User: The target is an anti-sigma factor antagonist from Streptosporangiaceae: MTTRLGVTVSHEATHTLVTLTGELDVISGERLSTVFGKLSEEGGTRLVVDASELTFCDSMGLRLLLEAHDRAVEAGGFMKLAGVRGVFRRILTVTGLHAAFPIYETLADALETLDD

The starting binder is a nanobody: EVQLLESGGGEVQPGGSLRLSCAASGFTLSDYIMSWYRQAPGKQREWVSIIMSSGFTSYAESVKGRFTISRDNAKNTLYLQMSSLRAEDTAVYYCARFNEEPFGGDEDEFLYWGQGTLVTVKP

Predicted complex (target, then binder):
């Protein structure tokens, strides 16, 4: 195995945690797309995505995240993006897309918002 | 050969309305994520609104309820309907298309920009 993207799903009491490690691109994004599709079929609409170990993301990866956000919001839920750092943070900031997601520097910060 | 041509800007009184247009050529607009940005004098460019290829839309908090993004696929044209305009909305408005290039560059590598159209809301 040499996978460019690790995706771990953890079903918590109030949310589903999706943890990303490595590189999210057009090739590796197929796995993430499958995970989001399955979560959608299961009614998973309260998503927290931990990107703290994500080292690369291209425009296809960003599209997948935006589409997952759309789907969750349309279903009355949310998608919160945590651990946004480095180049990924810079791209979201310079494009202004940091305003399109609820974005948190740490997973702990994102989780603190869930007791609403 | 990709072109984005904004139009519809102008001067308007507070509370007024304008409709911005962005005619796209060289690609099929509905195949891409499309967006509006704006830049006020001396400020950084900021995101205003996005429309996904699926048709889902989202807005910056400062414009929610006042601006509506839409598209006409037959005319290959993106729109921004602006209402209840305020002095703070004065800016050059740009339409942009998401590119499929990898991250790691500046914003010109991530987004393809139009030339902009000026909206001035008089004080």
């Amino acid at each position: 195995m040499t996978t460019r993207l690790g995706v771990t799903v953890s079903h918590e009491a109030t949310h589903t945690l999706v943890t990303l490690t490595g590189e999210l691109d057009v090739i590796s994004g197929e796995r993430l797309s499958t995970v989001f599709g399955k979560l959608s079929e299961e009614g998973g609409t309260r998503l927290v995505v931990d990107a703290s170990e994500l080292t690369f993301c291209d425009s296809m990866g960003l599209r997948l995240l935006l589409e997952a956000h759309d789907r969750a919001v349309e279903a009355g839920g949310f998608m919160k993006l945590a651990g946004v750092r480095g180049v990924f943070r810079r791209i979201l900031t310079v494009t202004g897309l940091h305003a399109a997601f609820p974005i948190y520097e740490t997973l702990a910060d994102a989780l603190e918002t869930l007791d609403d | 050969e990709v072109q984005l041509l904004e139009s519809g800007g102008g001067e308007v009184q507070p509370g007024g309305s304008l409709r911005l247009s962005c005619a796209a050529s060289g690609f099929t607009l509905s195949d891409y994520i499309m967006s509006w940005y704006r830049q006020a004098p001396g400020k950084q460019r900021e995101w205003v609104s996005i429309i996904m290829s699926s048709g889902f839309t989202s807005y910056a908090e400062s414009v929610k309820g006042r601006f509506t993004i839409s598209r006409d696929n037959a005319k290959n044209t993106l729109y921004l309907q602006m209402s209840s305009l305020r002095a703070e909305d004065t800016a050059v408005y740009y339409c942009a298309r998401f590119n499929e290039e990898p991250f790691g560059g500046d914003e010109d590598e991530f987004l393809y920009w139009g030339q902009g159209t000026l909206v001035t809301v008089k004080p």

Where do they meet?

Expert: The site is mostly helical. Target residues L62, L66, I91, V94 and L97 offer a hydrophobic surface, alongside polar S59, R63, D70, R90 and T95 and a loop carrying F56. Numbering runs sequentially along each chain, with no antibody scheme, and the binder has its own F56. Every structure and outcome here is computed rather than measured, with effects drawn from comparing predicted interfaces.

User: Call the best design so far the reference. Is the L111N mutant a poorer binder than the starting reference?

Expert: Yes, it is predicted to be poorer. Binder L111, in CDR3, rests against target T95. Asparagine is similar in size but polar, so it may be a worse partner for the threonine's methyl group. The mutant cannot be placed reliably, which leaves its new contacts unknown.

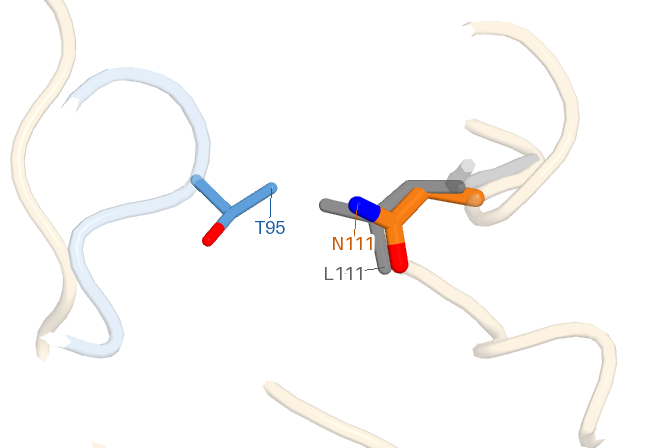
L111N overlaid on the earlier pose near target T95, with the old side chain gray, the new one orange and target residues blue. Dashes in these pictures mark polar contacts in a single prediction; the text follows the consensus of the predictions, so the two can differ.

User: I need a binder at least as good as the reference. Does F110P clear that bar?

Expert: No, its predicted binding falls short. Binder F110, in CDR3, lies against target I91. Proline removes the aromatic ring and constrains the backbone, and either could matter, but there is no dependable pose to separate them.

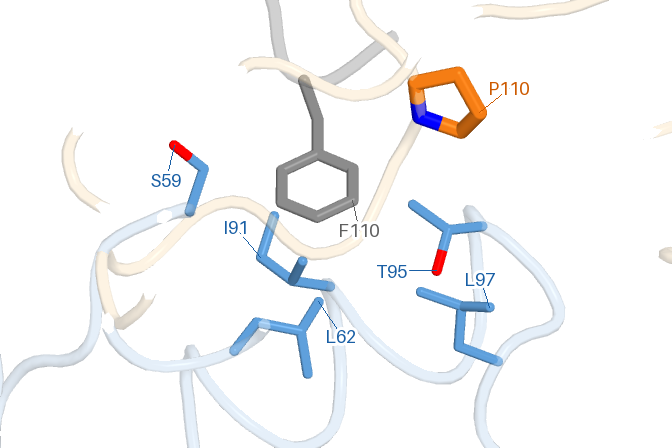
F110P overlaid on the earlier pose, with target L62, I91, T95 and L97.

User: Suppose the binder carries F56H. Does it become a poorer binder?

Expert: No, it is expected to be about as good as before. This CDR2 phenylalanine leans on target D70, while histidine only grazes D70 and E74. A flat, more polar ring seems acceptable beside these acids. A tie leaves the reference unchanged.

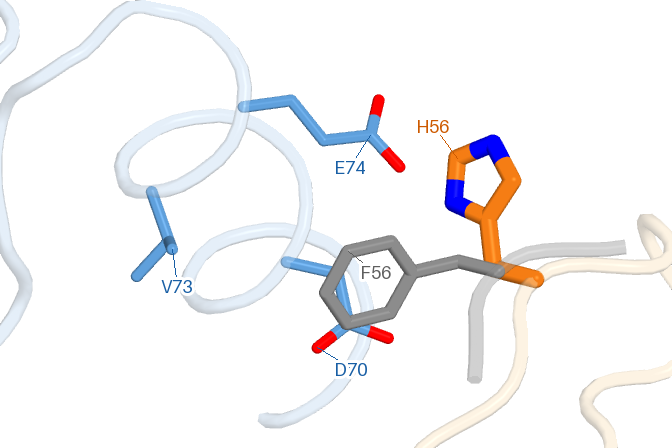
Binder swap F56H, with target D70, V73 and E74.

User: Tell me whether F56I, at the same position, gains or loses affinity.

Expert: It loses predicted affinity. The ring that meets target D70 gives way to a branched aliphatic chain, and the mutant's placement is uncertain. Since histidine is tolerated, flat shape may count for more here than hydrophobicity.

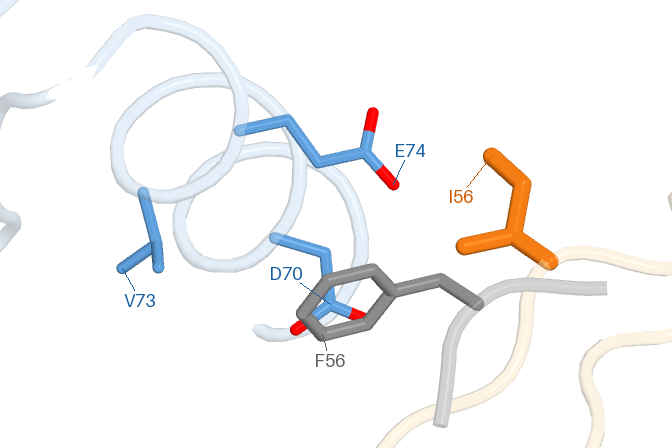
Binder swap F56I, with target D70, V73 and E74.

User: Would F103L hurt the binder's grip?

Expert: No, modelled binding holds steady. Binder F103, in CDR3, contacts target C57, D58, L62, F88 and I91. Leucine keeps I91 and otherwise meets target F56 and V87, suggesting that another hydrophobic side chain can find comparable packing nearby. The reference keeps F103.

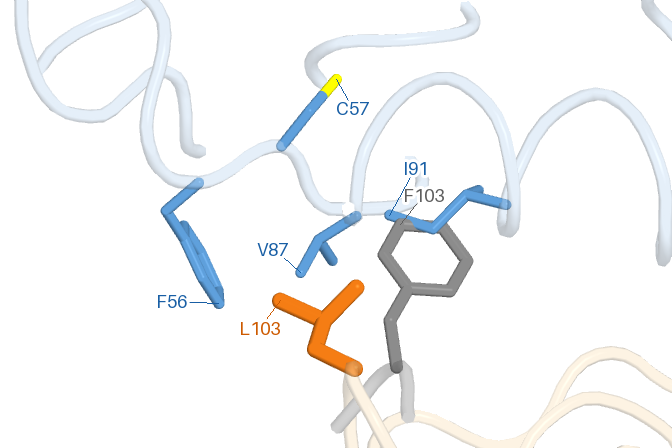
F103L, with the old binder overlaid on the new pose beside target F56, C57, V87 and I91.

User: Is the D106E mutant a poorer binder than the reference?

Expert: No, it is predicted to be equivalent. Binder D106, in CDR3, only brushes target R90. Glutamate keeps the charge and reaches farther, yet finds no lasting partner, so the extra length appears to add nothing.

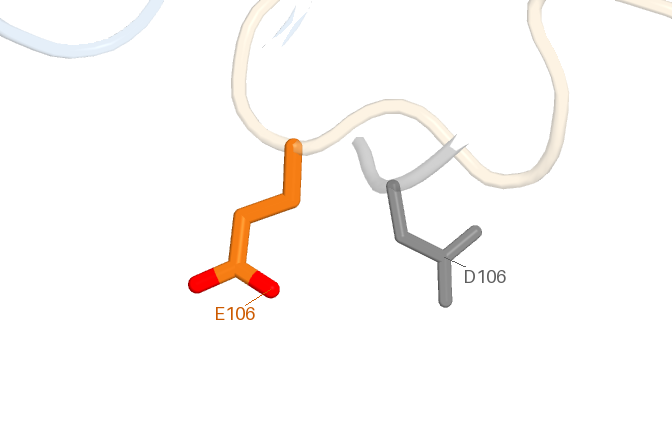
D106E, with the old binder overlaid on the new pose and no target residue close enough to draw.

User: Does the binder's F56E mutant at least match the reference?

Expert: No, it falls short in the prediction. The swap replaces the ring against target D70 with a negative charge, in an area that also holds target E67 and E74. Repulsion is plausible, though no trustworthy pose confirms it, and isoleucine suggests that losing the ring is costly even without a charge.

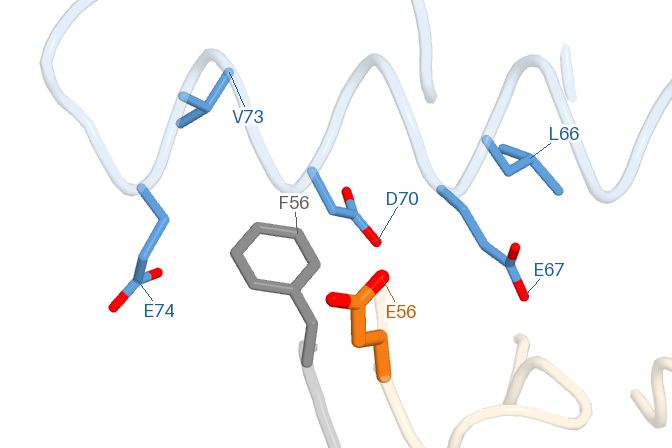
Binder swap F56E, with target L66, E67, D70 and E74.

User: Suppose F110M is present. Does binding get poorer?

Expert: No, computed binding stays about the same. Methionine sits against target I91 just as the binder's phenylalanine does, so a flexible hydrophobic chain can apparently stand in for the ring. The reference keeps F110.

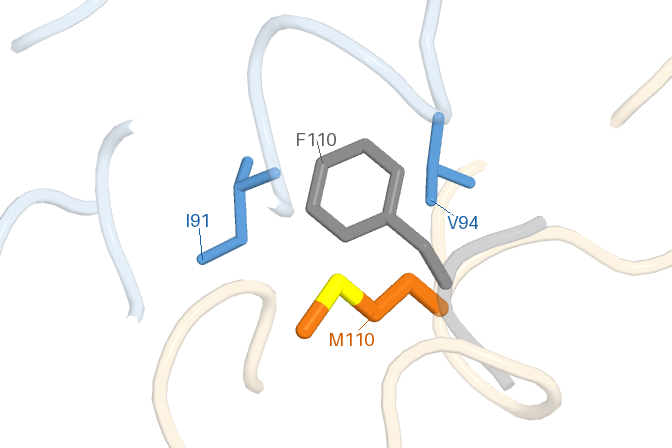
F110M, with the old binder overlaid on the new pose beside target I91 and V94.

User: Does F110D gain or lose affinity?

Expert: It is predicted to lose affinity. Aspartate puts a short, charged group where the binder meets target I91. Its contacts cannot be assigned reliably, but together with the methionine and proline mutants, it suggests that this position needs a sizeable nonpolar side chain.

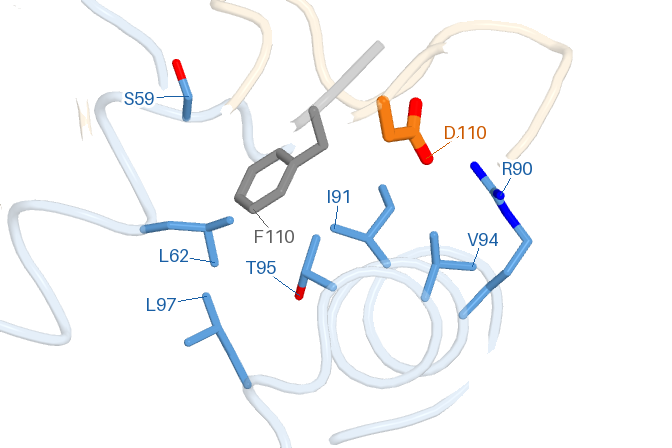
F110D, with target residues including R90, I91, V94 and T95.

User: Would D106S weaken the grip?

Expert: No, binding is expected to hold. Serine gives up the binder's faint touch on target R90 and makes no stable contact of its own. As neither lengthening the acid nor removing it matters, this side chain probably contributes little. The starting design remains the reference.

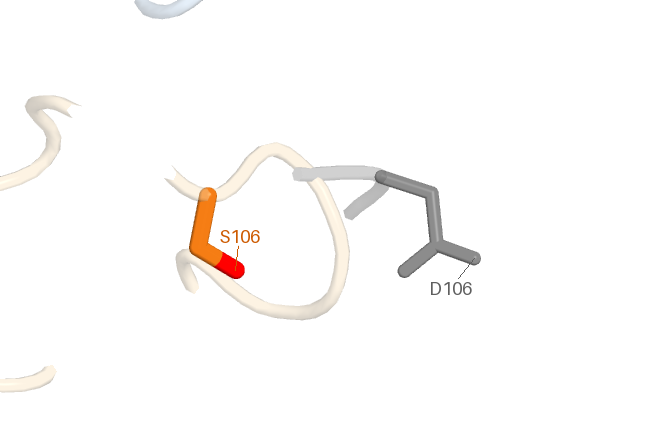
D106S, with the old binder overlaid on the new pose and no target residue close enough to draw.

User: Is G104Y a poorer binder than the reference?

Expert: No, it is a better binder in the prediction. Binder G104, in CDR3, scarcely reaches target I91, whereas tyrosine settles against target F56. Pairing two aromatic side chains plausibly buries enough surface to outweigh the contact that binder F103 loses with target C57. G104Y joins the reference.

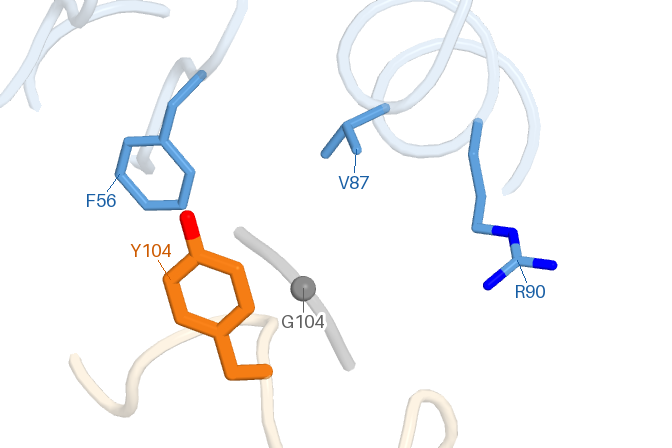
G104Y, with target F56, V87 and R90.

User: I need something at least as good as this new reference. Does M52F clear the bar?

Expert: Yes, and its predicted binding surpasses it by a wide margin. In the reference, M52 of CDR2 touches target R63, L66 and E67. Phenylalanine keeps R63 and L66. Elsewhere, binder F103 gains contact with target L62, while binder F56 leaves target D70. The broad, rigid ring may fit better against the leucine and the arginine's hydrocarbon stem, though the contacts alone do not explain so large a gain. M52F is carried forward with G104Y.

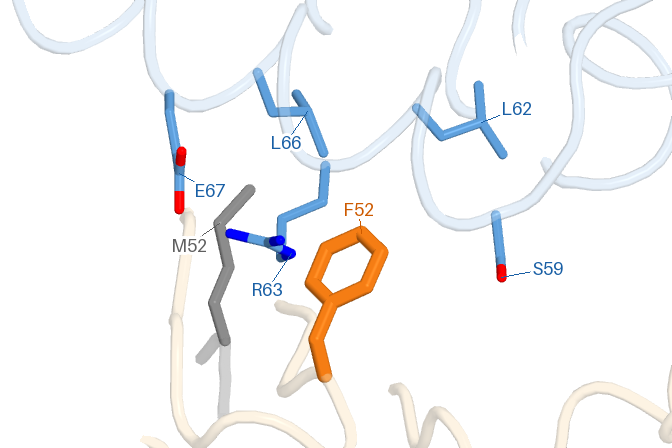
M52F, with target L62, R63, L66 and E67.

User: Suppose P102A is added. Does the binder become poorer?

Expert: No, it is predicted to become better. Binder P102, in CDR3, meets target F56 in the starting design but has no steady partner in the current reference. Alanine just skims target V87 and I91. The larger changes lie elsewhere: binder S54 meets target R63, binder E100 hydrogen-bonds to target S59, and binder L111 regains target T95. Removing proline's constraint may let the loop and its neighbors seat better. P102A joins the reference.

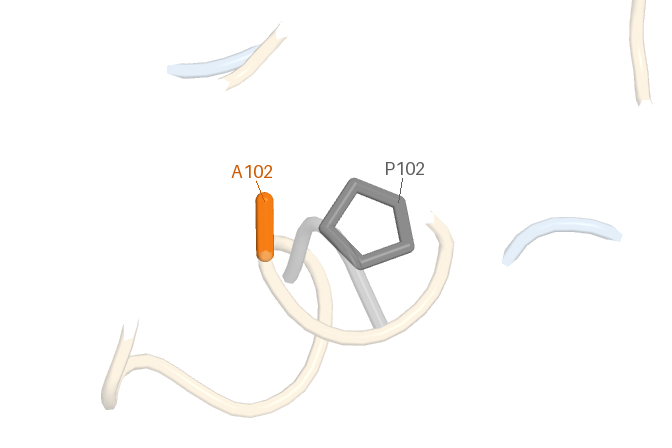
P102A, with no target residue close enough to draw.

User: Tell me whether G105I gains or loses affinity.

Expert: Neither, as computed affinity is essentially unchanged. Binder G105, in CDR3, now grazes target V87, and isoleucine finds no consistent contact. Binder E100 adds packing against target S59, and binder Y104 packs and hydrogen-bonds with target D58, while binder S54 loses target R63. These shifts bring no net benefit, and the swap is not kept.

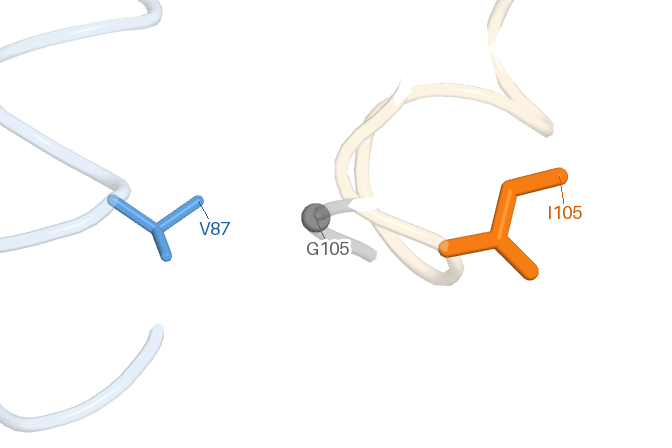
G105I, with target V87.

User: Would F52H hurt the binder's grip?

Expert: Yes, it greatly weakens predicted binding. Binder F52 now spans target L62, R63 and L66, but histidine holds only R63. Binder S54, S58 and F110 also lose target R63, L66 and R90, respectively. New contacts from binder I50 to target L66 and binder Y104 to target D58 do not compensate. A smaller, polar ring seems poorly suited to covering the leucines.

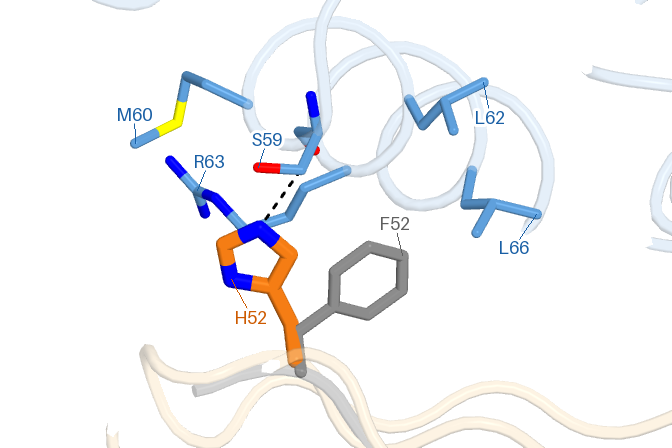
F52H, with target S59, L62, R63 and L66.

User: Is the G105W mutant a poorer binder than the reference?

Expert: No, it is modelled as equivalent. The binder's light touch on target V87 disappears, and tryptophan forms no stable contact despite its size. Like isoleucine, it probably lies clear of the interface, so G105 stays.

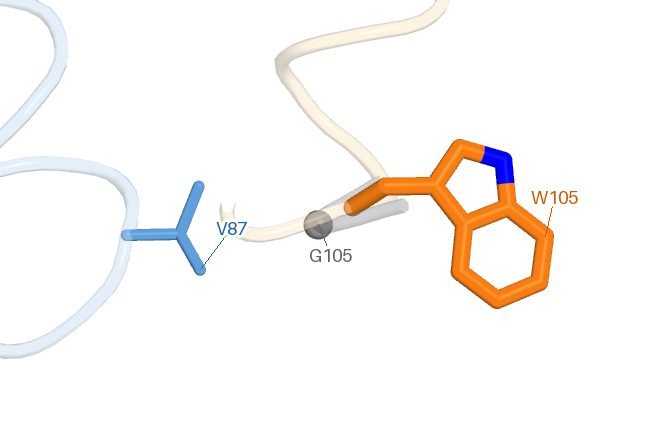
G105W, with target V87.

User: Does I50M meet the standard of the reference?

Expert: No, its predicted binding falls far short. Binder I50, in CDR2, rests on target L97, and so does methionine. The only contact lost is between binder S58 and target L66, which hardly accounts for the size of the drop. Isoleucine's compact, branched shape may support the surrounding packing better than a longer, flexible chain.

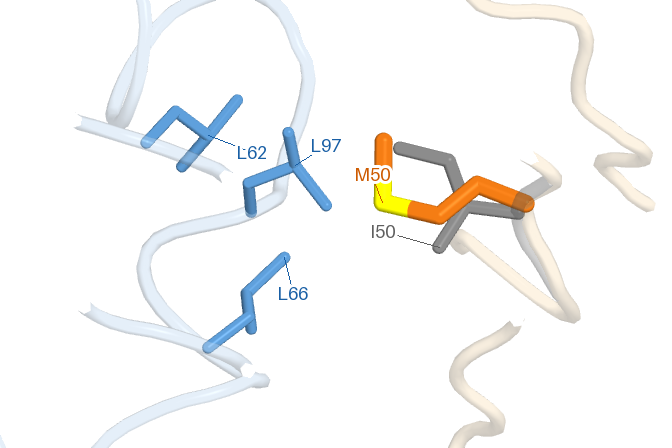
I50M, with target L62, L66 and L97.

User: Suppose F52M puts the original residue back. Is the binder poorer?

Expert: Yes, it is predicted to be far poorer. Methionine retains target L62 and R63 but loses L66, as does binder S58. Histidine at this position loses those same L66 contacts, which supports the idea that phenylalanine seats this part of the binder on the helix. F52 stays.

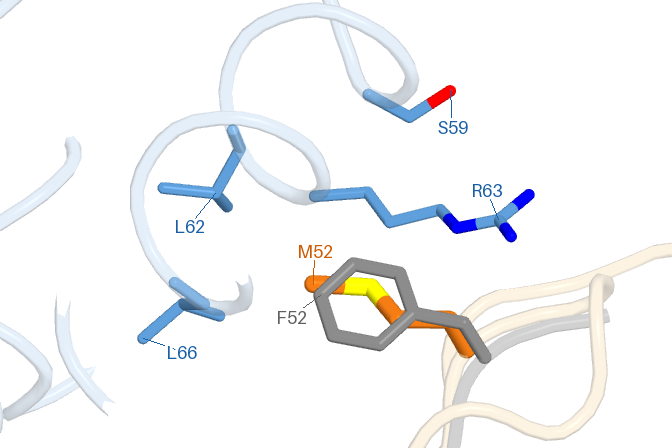
F52M, with target S59, L62, R63 and L66.

User: Does L111S gain or lose affinity?

Expert: It loses affinity in the prediction. Binder L111 lies against target T95, while serine has no steady partner. Binder S58 also loses target L66, and binder F103 shifts from target L62 to C57 and F88. Since asparagine is also unfavorable, leucine's nonpolar bulk is the likely asset. The swap is dropped.

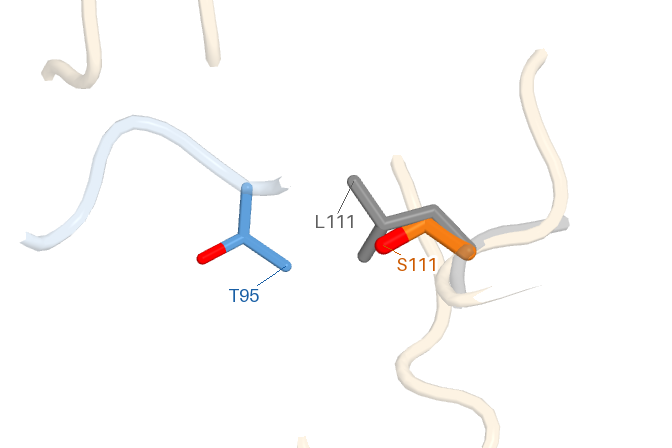
L111S, with target T95.

User: Which design comes out best overall?

Expert: The one carrying M52F, P102A and G104Y. Its interface is modelled with confidence, and it is predicted to bind far better than the start.

Its sequence is: EVQLLESGGGEVQPGGSLRLSCAASGFTLSDYIMSWYRQAPGKQREWVSIIFSSGFTSYAESVKGRFTISRDNAKNTLYLQMSSLRAEDTAVYYCARFNEEAFYGDEDEFLYWGQGTLVTVKP

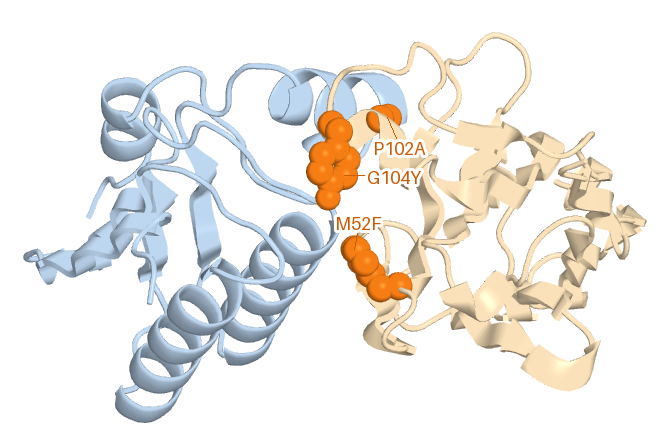
The final complex, with the target pale blue, the binder pale orange and the side chains that differ from the start as orange spheres.

User: What does this target want from a binder?

Expert: The predictions favor well-fitted hydrophobic cover for its helices. In CDR2, that means phenylalanine at 52 over target L62, R63 and L66, and isoleucine at 50 against target L97. In CDR3, they favor tyrosine at 104 against target F56, leucine at 111 against target T95, and alanine over proline at 102. Binder positions 103 and 110 suit large nonpolar side chains near target I91, with leucine and methionine, respectively, matching phenylalanine in the starting design.

Hydrogen bonds link binder Y37 to the backbone of target T95, binder S58 to target D70, and binder E100 to target S59, while binder W47 and F98 cover target L97. No swap tests those binder residues, and positions 105 and 106 appear indifferent to the swaps tried.

The predictions argue against methionine at binder position 50, histidine or methionine at 52, proline or aspartate at 110, and small polar residues at 111. At binder position 56, beside the target's acidic patch, they favor keeping a flat ring and avoiding isoleucine or glutamate.